User: The target is a bacterial DUF4303 domain-containing protein.

Target sequence: MSDFPSVDFFRVLQRRMNDNSDKFRALGFTDSRAVFAVRADDELEDDRYFGAVFEVYDCTEICELEASEVEAYDPDWILEADCADWREMIANIRAEGAADSDHTLNRLSLLGHPFRIHGVDQTRVDVFHRQQLSYQEFFDQAAEG

Starting minibinder: MIKESEEKAEKNQELQSALYYFLNAIYIFDREKDKDELIEEFKAVYEQVVETGNERLIMDAQHIYDALTQ

A model of the two together, with the target as the first chain:
Amino acid sequence: MSDFPSVDFFRVLQRRMNDNSDKFRALGFTDSRAVFAVRADDELEDDRYFGAVFEVYDCTEICELEASEVEAYDPDWILEADCADWREMIANIRAEGAADSDHTLNRLSLLGHPFRIHGVDQTRVDVFHRQQLSYQEFFDQAAEG
Amino acid sequence: MIKESEEKAEKNQELQSALYYFLNAIYIFDREKDKDELIEEFKAVYEQVVETGNERLIMDAQHIYDALTQ
């Protein structure tokens, strides 16, 4: 698996999701545009932004965006954290085979926790939560499995 | 059979949205709602979540309940 953060890391998750459509079908439809925002910290020199499109049971697009391109990309929701916090989440998935109870997306995005889920329109942000089982499984594909 | 699986998945997504409603209510604090009433409303959703048997959804509900009751 490519080192996080990179576009190649997300393209591996995309391929694994698309190769596992029966698993994702059981989790329900997805239909959203997302940005994964990795903030610079001691481990990462510059902010990185990755766009994704989810349609039905597939991830149909993965790309890397400059900060100036994020607004025009028009994401439904942005999932944002410091690089170290992203890496901790991914390391847990790889070690456990899936996110444990302290490292799920829902857990990590609670008030006072390291991840933030946000966007320009609350109805669009709510899609993240409605379809959370699918987005959690998408990141669980980081496990080598 | 496939239709039944899709209906179950759709129900699980509806429950996930309901869980988020309660999480968001705690987070922003709705001055027009009593916290005790919010907890009682959540328990009805929680019972439906447990009936699904979905481990991920049950874990999410547990986390939200913990946040509601501190």
């Amino acid at each position: 698996m490519s080192d996080f953060p990179s576009v190649d890391f997300f393209r591996v998750l995309q391929r694994r999701m698309n190769d596992n459509s029966d698993k994702f079908r059981a989790l329900g439809f997805t239909d959203s545009r997302a940005v994964f925002a990795v903030r610079a910290d001691d481990e990462l020199e510059d902010d990185r932004y990755f766009g994704a499109v989810f349609e039905v049971y597939d991830c149909t697009e993965i790309c890397e965006l400059e900060a100036s391109e994020v607004e025009a990309y028009d994401p439904d929701w942005i999932l944002e954290a410091d690089c170290a916090d992203w890496r901790e989440m991914i390391a847990n998935i790889r070690a456990e085979g899936a996110a444990d109870s302290d490292h799920t997306l829902n857990r990590l995005s609670l008030l006072g926790h390291p991840f933030r889920i946000h966007g320009v329109d609350q109805t669009r942000v709510d899609v993240f939560h409605r379809q959370q089982l699918s987005y959690q499984e998408f990141f669980d594909q980081a496990a080598e499995g | 059979m496939i239709k039944e699986s899709e209906e179950k998945a759709e129900k699980n997504q509806e429950l996930q949205s309901a869980l988020y409603y309660f999480l968001n209510a705690i987070y922003i604090f709705d001055r027009e709602k009593d916290k005790d009433e919010l907890i009682e409303e959540f328990k009805a959703v929680y019972e439906q979540v447990v009936e699904t048997g979905n481990e991920r959804l049950i874990m999410d509900a547990q986390h939200i309940y913990d946040a509601l009751t501190q």

Every structure and binding effect discussed here is predicted by computation, not measured.

The first trial is I2V+Y20H+L23P+R56Q. I2 grazes the target's R25, Y20 hydrogen-bonds to its Q122 and rests on H129, and L23 lies against its L110. R56 bonds to the target's A99 backbone and D140, and touches T104, L133 and Q136. What happens?

Advisor: Computed binding is about unchanged, so the start remains the incumbent. H20 bonds to the target's N106 instead of Q122, P23 leaves L110, and Q56 keeps only L133. The contacts don't explain why these losses cost so little.

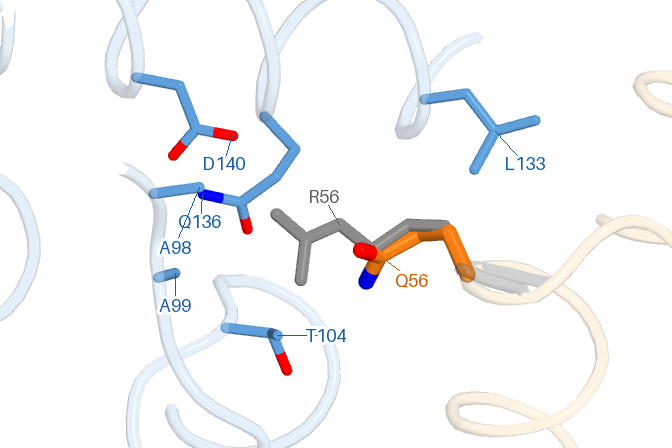
R56Q near the target's A99, L133 and D140, with old side chains gray, new ones orange and target residues blue. Here and below, any dashes link polar atoms that lie close in one sampled model; the text counts only contacts that most of the models share.

User: What about E6R+R56F? E6 forms a salt bridge with the target's R25, as R56 does with its D140.

Advisor: The predicted effect is negative, and no reliable pose emerges. R6 would face another positive charge and phenylalanine cannot pair with an acid, so either edit could be responsible.

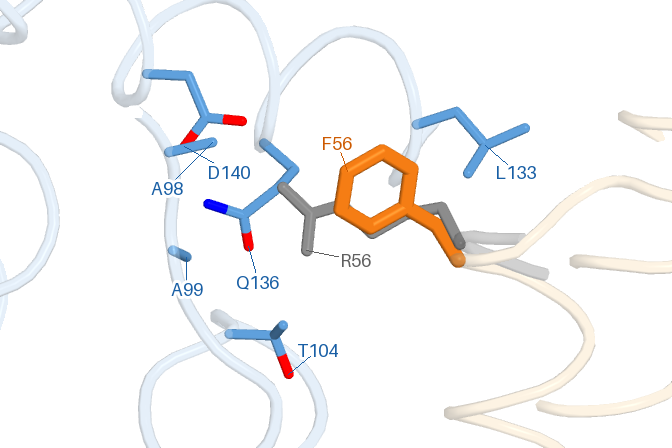
R56F laid onto the incumbent's pose, near the target's L133, Q136 and D140.

User: Next is A9L+E10D+Q16R+S17T. A9 touches the target's L27, Q16 its R130 and Q132, and E10 and S17 brush its R130.

Advisor: This is a poorer predicted binder, with an uncertain placement. R16 might be repelled by the target's R130, but no edit is isolated.

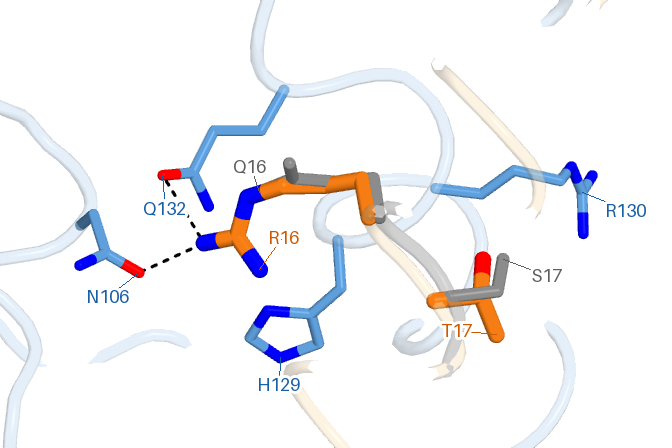
Q16R and S17T near the target's H129, R130 and Q132.

User: And Y20R+N54H? Y20 meets the target's Q122 and H129, while N54, in a loop, skims its L133.

Advisor: Computed binding goes up sharply, making this the incumbent. R20 keeps the target's H129 and hydrogen-bonds to S109 and to both backbone and side chain of N106. H54 settles against the target's L133. Arginine's reach and donor groups plausibly suit this polar patch, though H54 may contribute too.

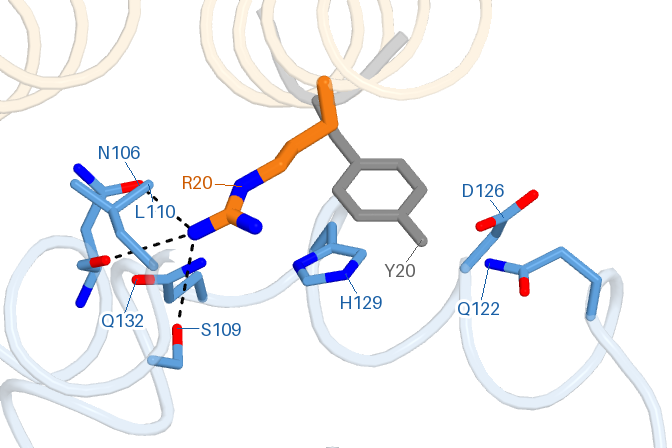
Y20R near the target's N106, S109, Q122 and H129.

User: How does F29P+H63D fare? The binder's F29 makes no lasting contact, and H63, on its third helix, touches the target's S101 and R107.

Advisor: It is expected to be a stronger binder and takes over. D63 forms a salt bridge with the target's R107, a likely source of the gain. P29 stays off the target but could affect its own loop.

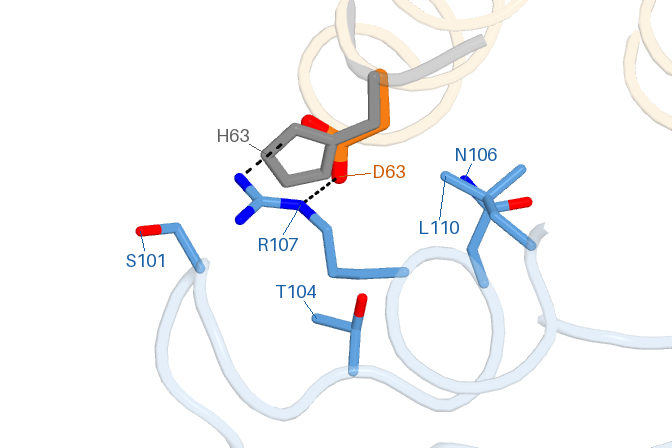
H63D near the target's S101, N106 and R107.

User: Then E10L+R20N. E10 grazes the target's R130, and R20 engages its N106, S109 and H129.

Advisor: The predicted effect is strongly negative, with no dependable pose. The shorter asparagine may forfeit arginine's hydrogen bonds in this setting, but the two edits cannot be separated.

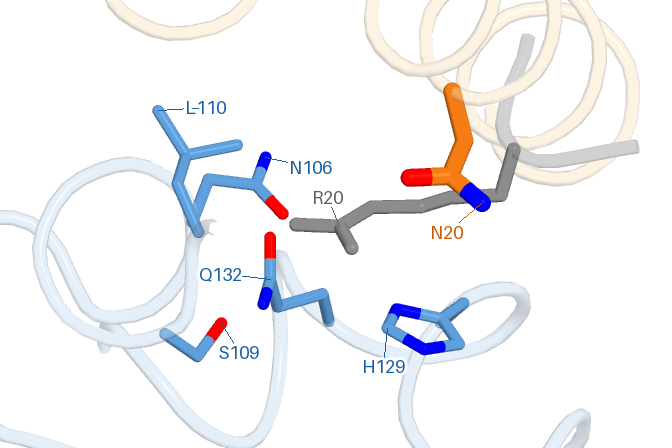
R20N near the target's N106, S109 and H129.

User: What of L23K+A67R? Both old residues lightly touch the target's L110.

Advisor: It is a much poorer predicted binder, and its position is unresolved. Long, charged side chains may fit badly beside that greasy leucine.

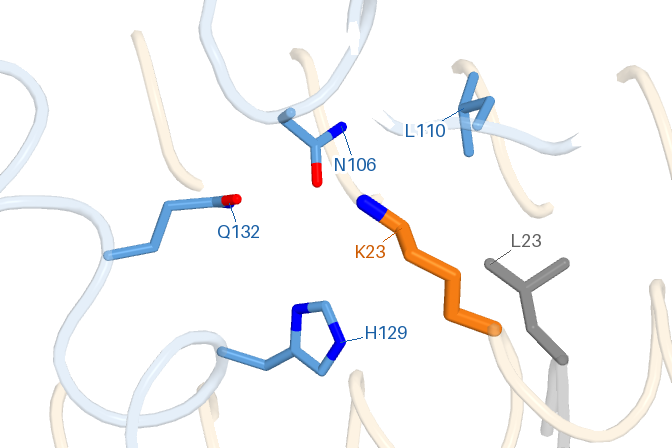
L23K laid onto the incumbent's pose, near the target's L110 and H129.

User: Consider E14Q+S17Q+D60T+D63H. E14 brushes the target's R130 and S17 rests on it. D60 touches its N106, with a backbone hydrogen bond, and D63 pairs with its R107.

Advisor: Computed binding goes down steeply. Q14 leaves the target's R130 while Q17 stays, T60 hardly reaches N106, and H63 offers R107 a hydrogen bond in place of the salt bridge. A looser hold by the third helix is a plausible cause.

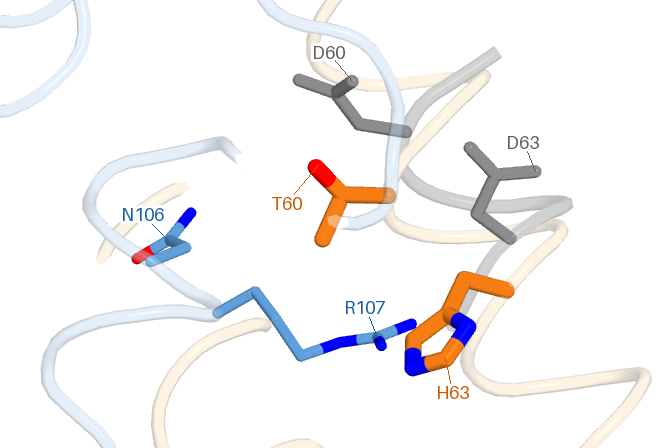
D63H and D60T near the target's N106 and R107, with the old binder laid onto the new pose.

User: Now A9G+R20N+N24K+D60N. A9 touches the target's L27, R20 its N106, S109 and H129, and D60 its N106. N24 only skims its Q122 and D126.

Advisor: The predicted effect is positive, and all four edits carry forward. K24 gains a salt bridge with the target's D126, and N60 preserves the backbone bond to N106. G9 makes only faint contact, and N20 keeps just H129, but the binder's Q16 now bonds to the target's N106. The new bonds may offset the loss of R20, which is evidently replaceable.

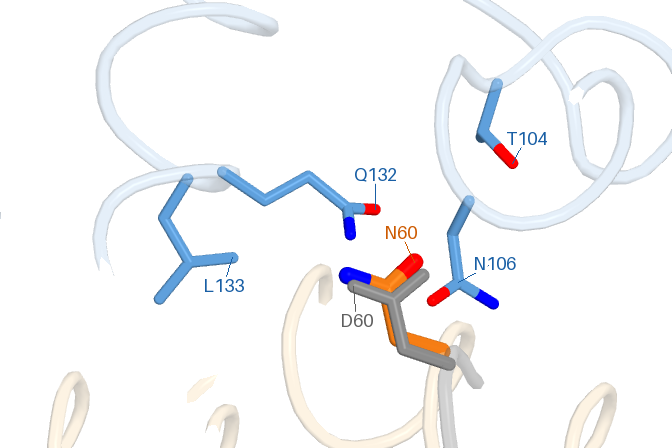
D60N near the target's T104, N106 and Q132.

User: What does I2W+E10M+Q16E+D63V do? I2 touches the target's R25, E10 grazes its G28, Q16 meets its N106 and Q132, and D63 pairs with its R107.

Advisor: Expect a far weaker binder. W2 stays on the target's R25 and M10 has no stable partner. E16 loses the bond to the target's N106, as does N60, and V63 touches R107 without a charge to match it. Those polar losses probably matter.

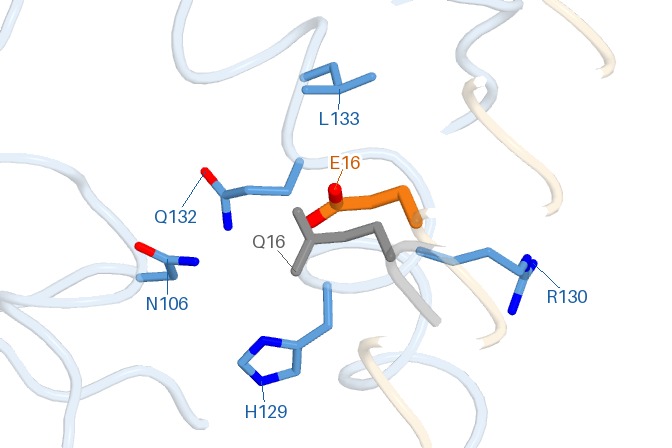
Q16E near the target's N106, Q132 and L133.

User: And E14K+A67P? E14 has no steady partner, and A67 sits against the target's L110.

Advisor: Computed binding drops a long way. Neither new residue holds a contact, and the binder's Q16 and L57 lose the target's N106 and L133, respectively. Proline may distort the end of the third helix, though K14 could share the blame.

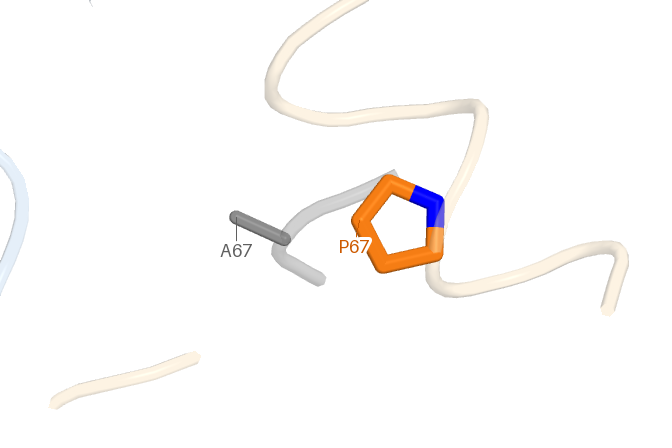
A67P with the old binder laid onto the new pose, and no target residue close enough to draw.

User: Next comes K3S+S5V+E7K+N12K. K3 and E7 make no lasting contact, S5 brushes the target's R25 and A26, and N12 its L133.

Advisor: This better predicted binder becomes the incumbent. V5 nestles against the target's A26, while K12 bonds to that residue's backbone and lies along L133. S3 and K7 remain free. Added nonpolar surface and lysine's reach probably secure the first helix.

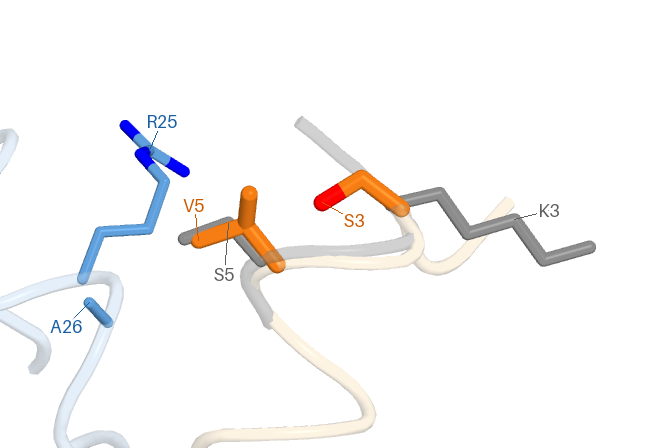
S5V and K3S near the target's R25 and A26.

User: How about R56N+D63S? R56 spans the target's A99, T104, L133, Q136 and D140, and D63 pairs with its R107.

Advisor: The predicted effect is heavily negative, and the pose is unreliable. Neither replacement can form a salt bridge. Since R56Q is tolerated in the first trial, losing D63, or both charges together, may matter more than losing R56 alone.

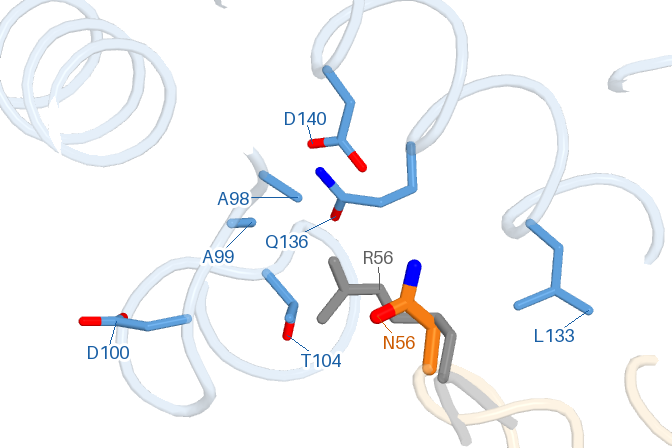
R56N laid onto the incumbent's pose, near the target's A99, L133 and D140.

User: Then E10L+E47A. E10 grazes the target's G28 and R130, and E47, on the second helix, has no regular contact.

Advisor: Computed binding holds about level, so the incumbent stays. L10 reaches the target's F29 and A47 stays clear, while the binder's Q13 loses its bond to the target's L27 backbone. Gain and loss may cancel.

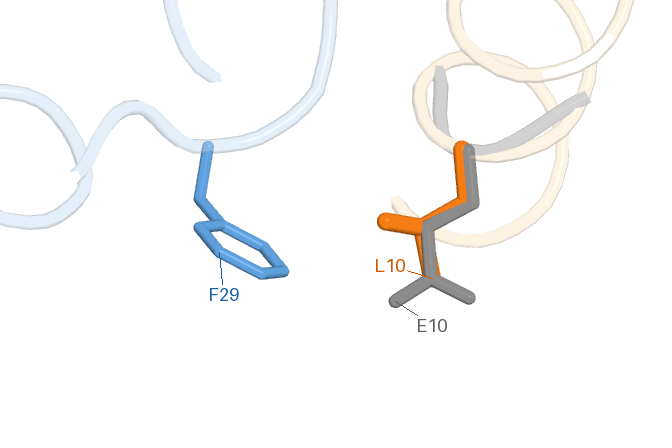
E10L beside the target's F29.

User: What about K24R+L57N? K24 pairs with the target's D126, and L57 lies against its L133.

Advisor: This is expected to be a much weaker binder, with no trustworthy placement. R24 retains the charge, so suspicion leans toward swapping the nonpolar L57 for a polar residue, though arginine's different shape could matter.

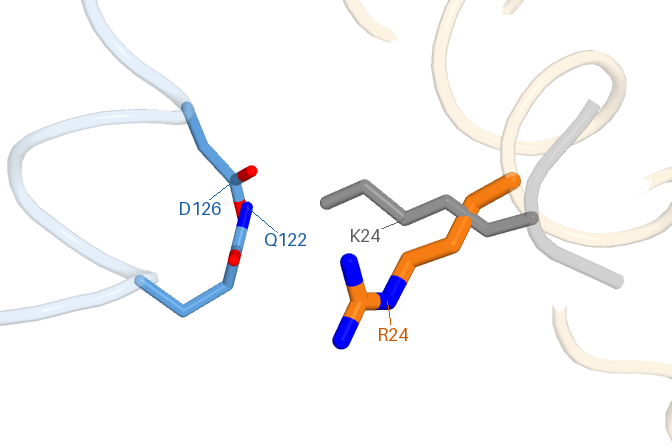
K24R laid onto the incumbent's pose, near the target's Q122 and D126.

User: And E14T+M59K? E14 skims the target's R130, and M59 rests on its S101.

Advisor: Computed binding falls sharply, and no clear pose is found. Lysine may be a poor substitute for uncharged methionine here, or threonine may destabilize the first helix.

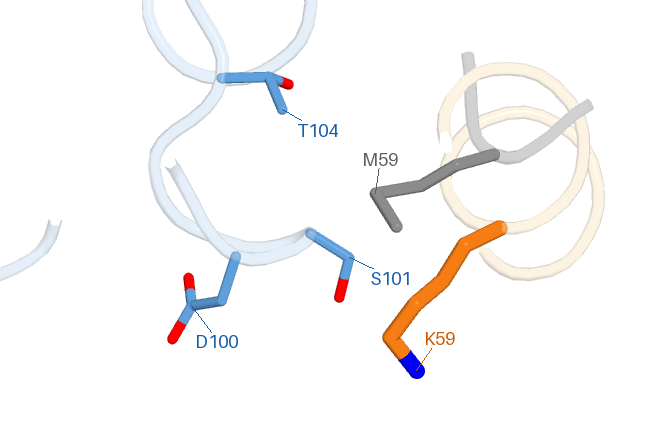
M59K near the target's D100, S101 and T104.

User: What comes of I26V+D66E? Neither old residue has a steady target contact.

Advisor: The predicted effect is roughly neutral, and the incumbent stands. V26 stays off the target, while the longer E66 forms a salt bridge with its R107. That may add little because the binder's D63 already pairs there.

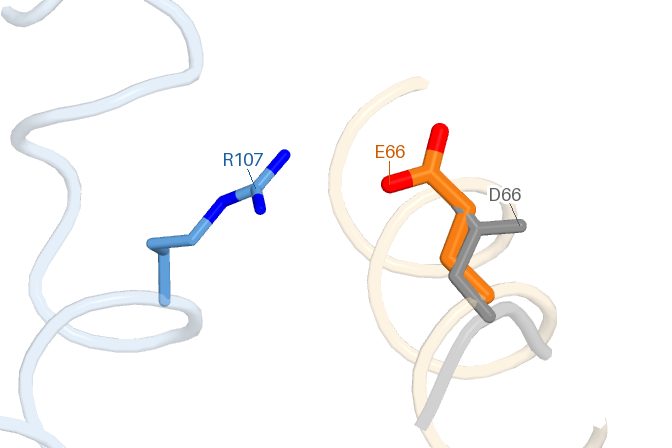
D66E beside the target's R107.

User: Which design is best overall, and what does this target want?

Advisor: The best is the incumbent that arrives with K3S+S5V+E7K+N12K, a far better predicted binder than the start, with a confidently modelled interface.

Final sequence: MISEVEKKGEKKQELQSALNYFLKAIYIPDREKDKDELIEEFKAVYEQVVETGHERLIMNAQDIYDALTQ

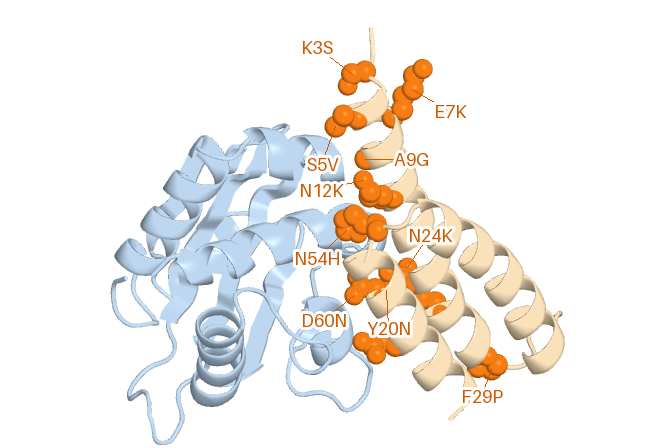
The final complex, with the target pale blue, the binder pale orange and side chains that differ from the start as orange spheres.

The predictions favor first and third helices that match the target's charges: acidic E6 and D63 opposite its R25 and R107, and basic K24 and R56 opposite its D126 and D140. They favor hydrogen bonds to the target's N106, supplied by Q16 and N60 or earlier by R20, and side chains like K12 and Q13 that bond to its backbone at A26, L27 and F29. Uncharged packing completes the interface, with V5 on the target's A26, H54 and L57 on its L133, M59 on its S101, and L23 and A67 on its L110.

They disfavor variants that remove the acid at binder position 63, charge positions 16, 23, 59 or 67, make position 57 polar, or put proline at 67. Every trial combines edits, so these preferences remain inferences.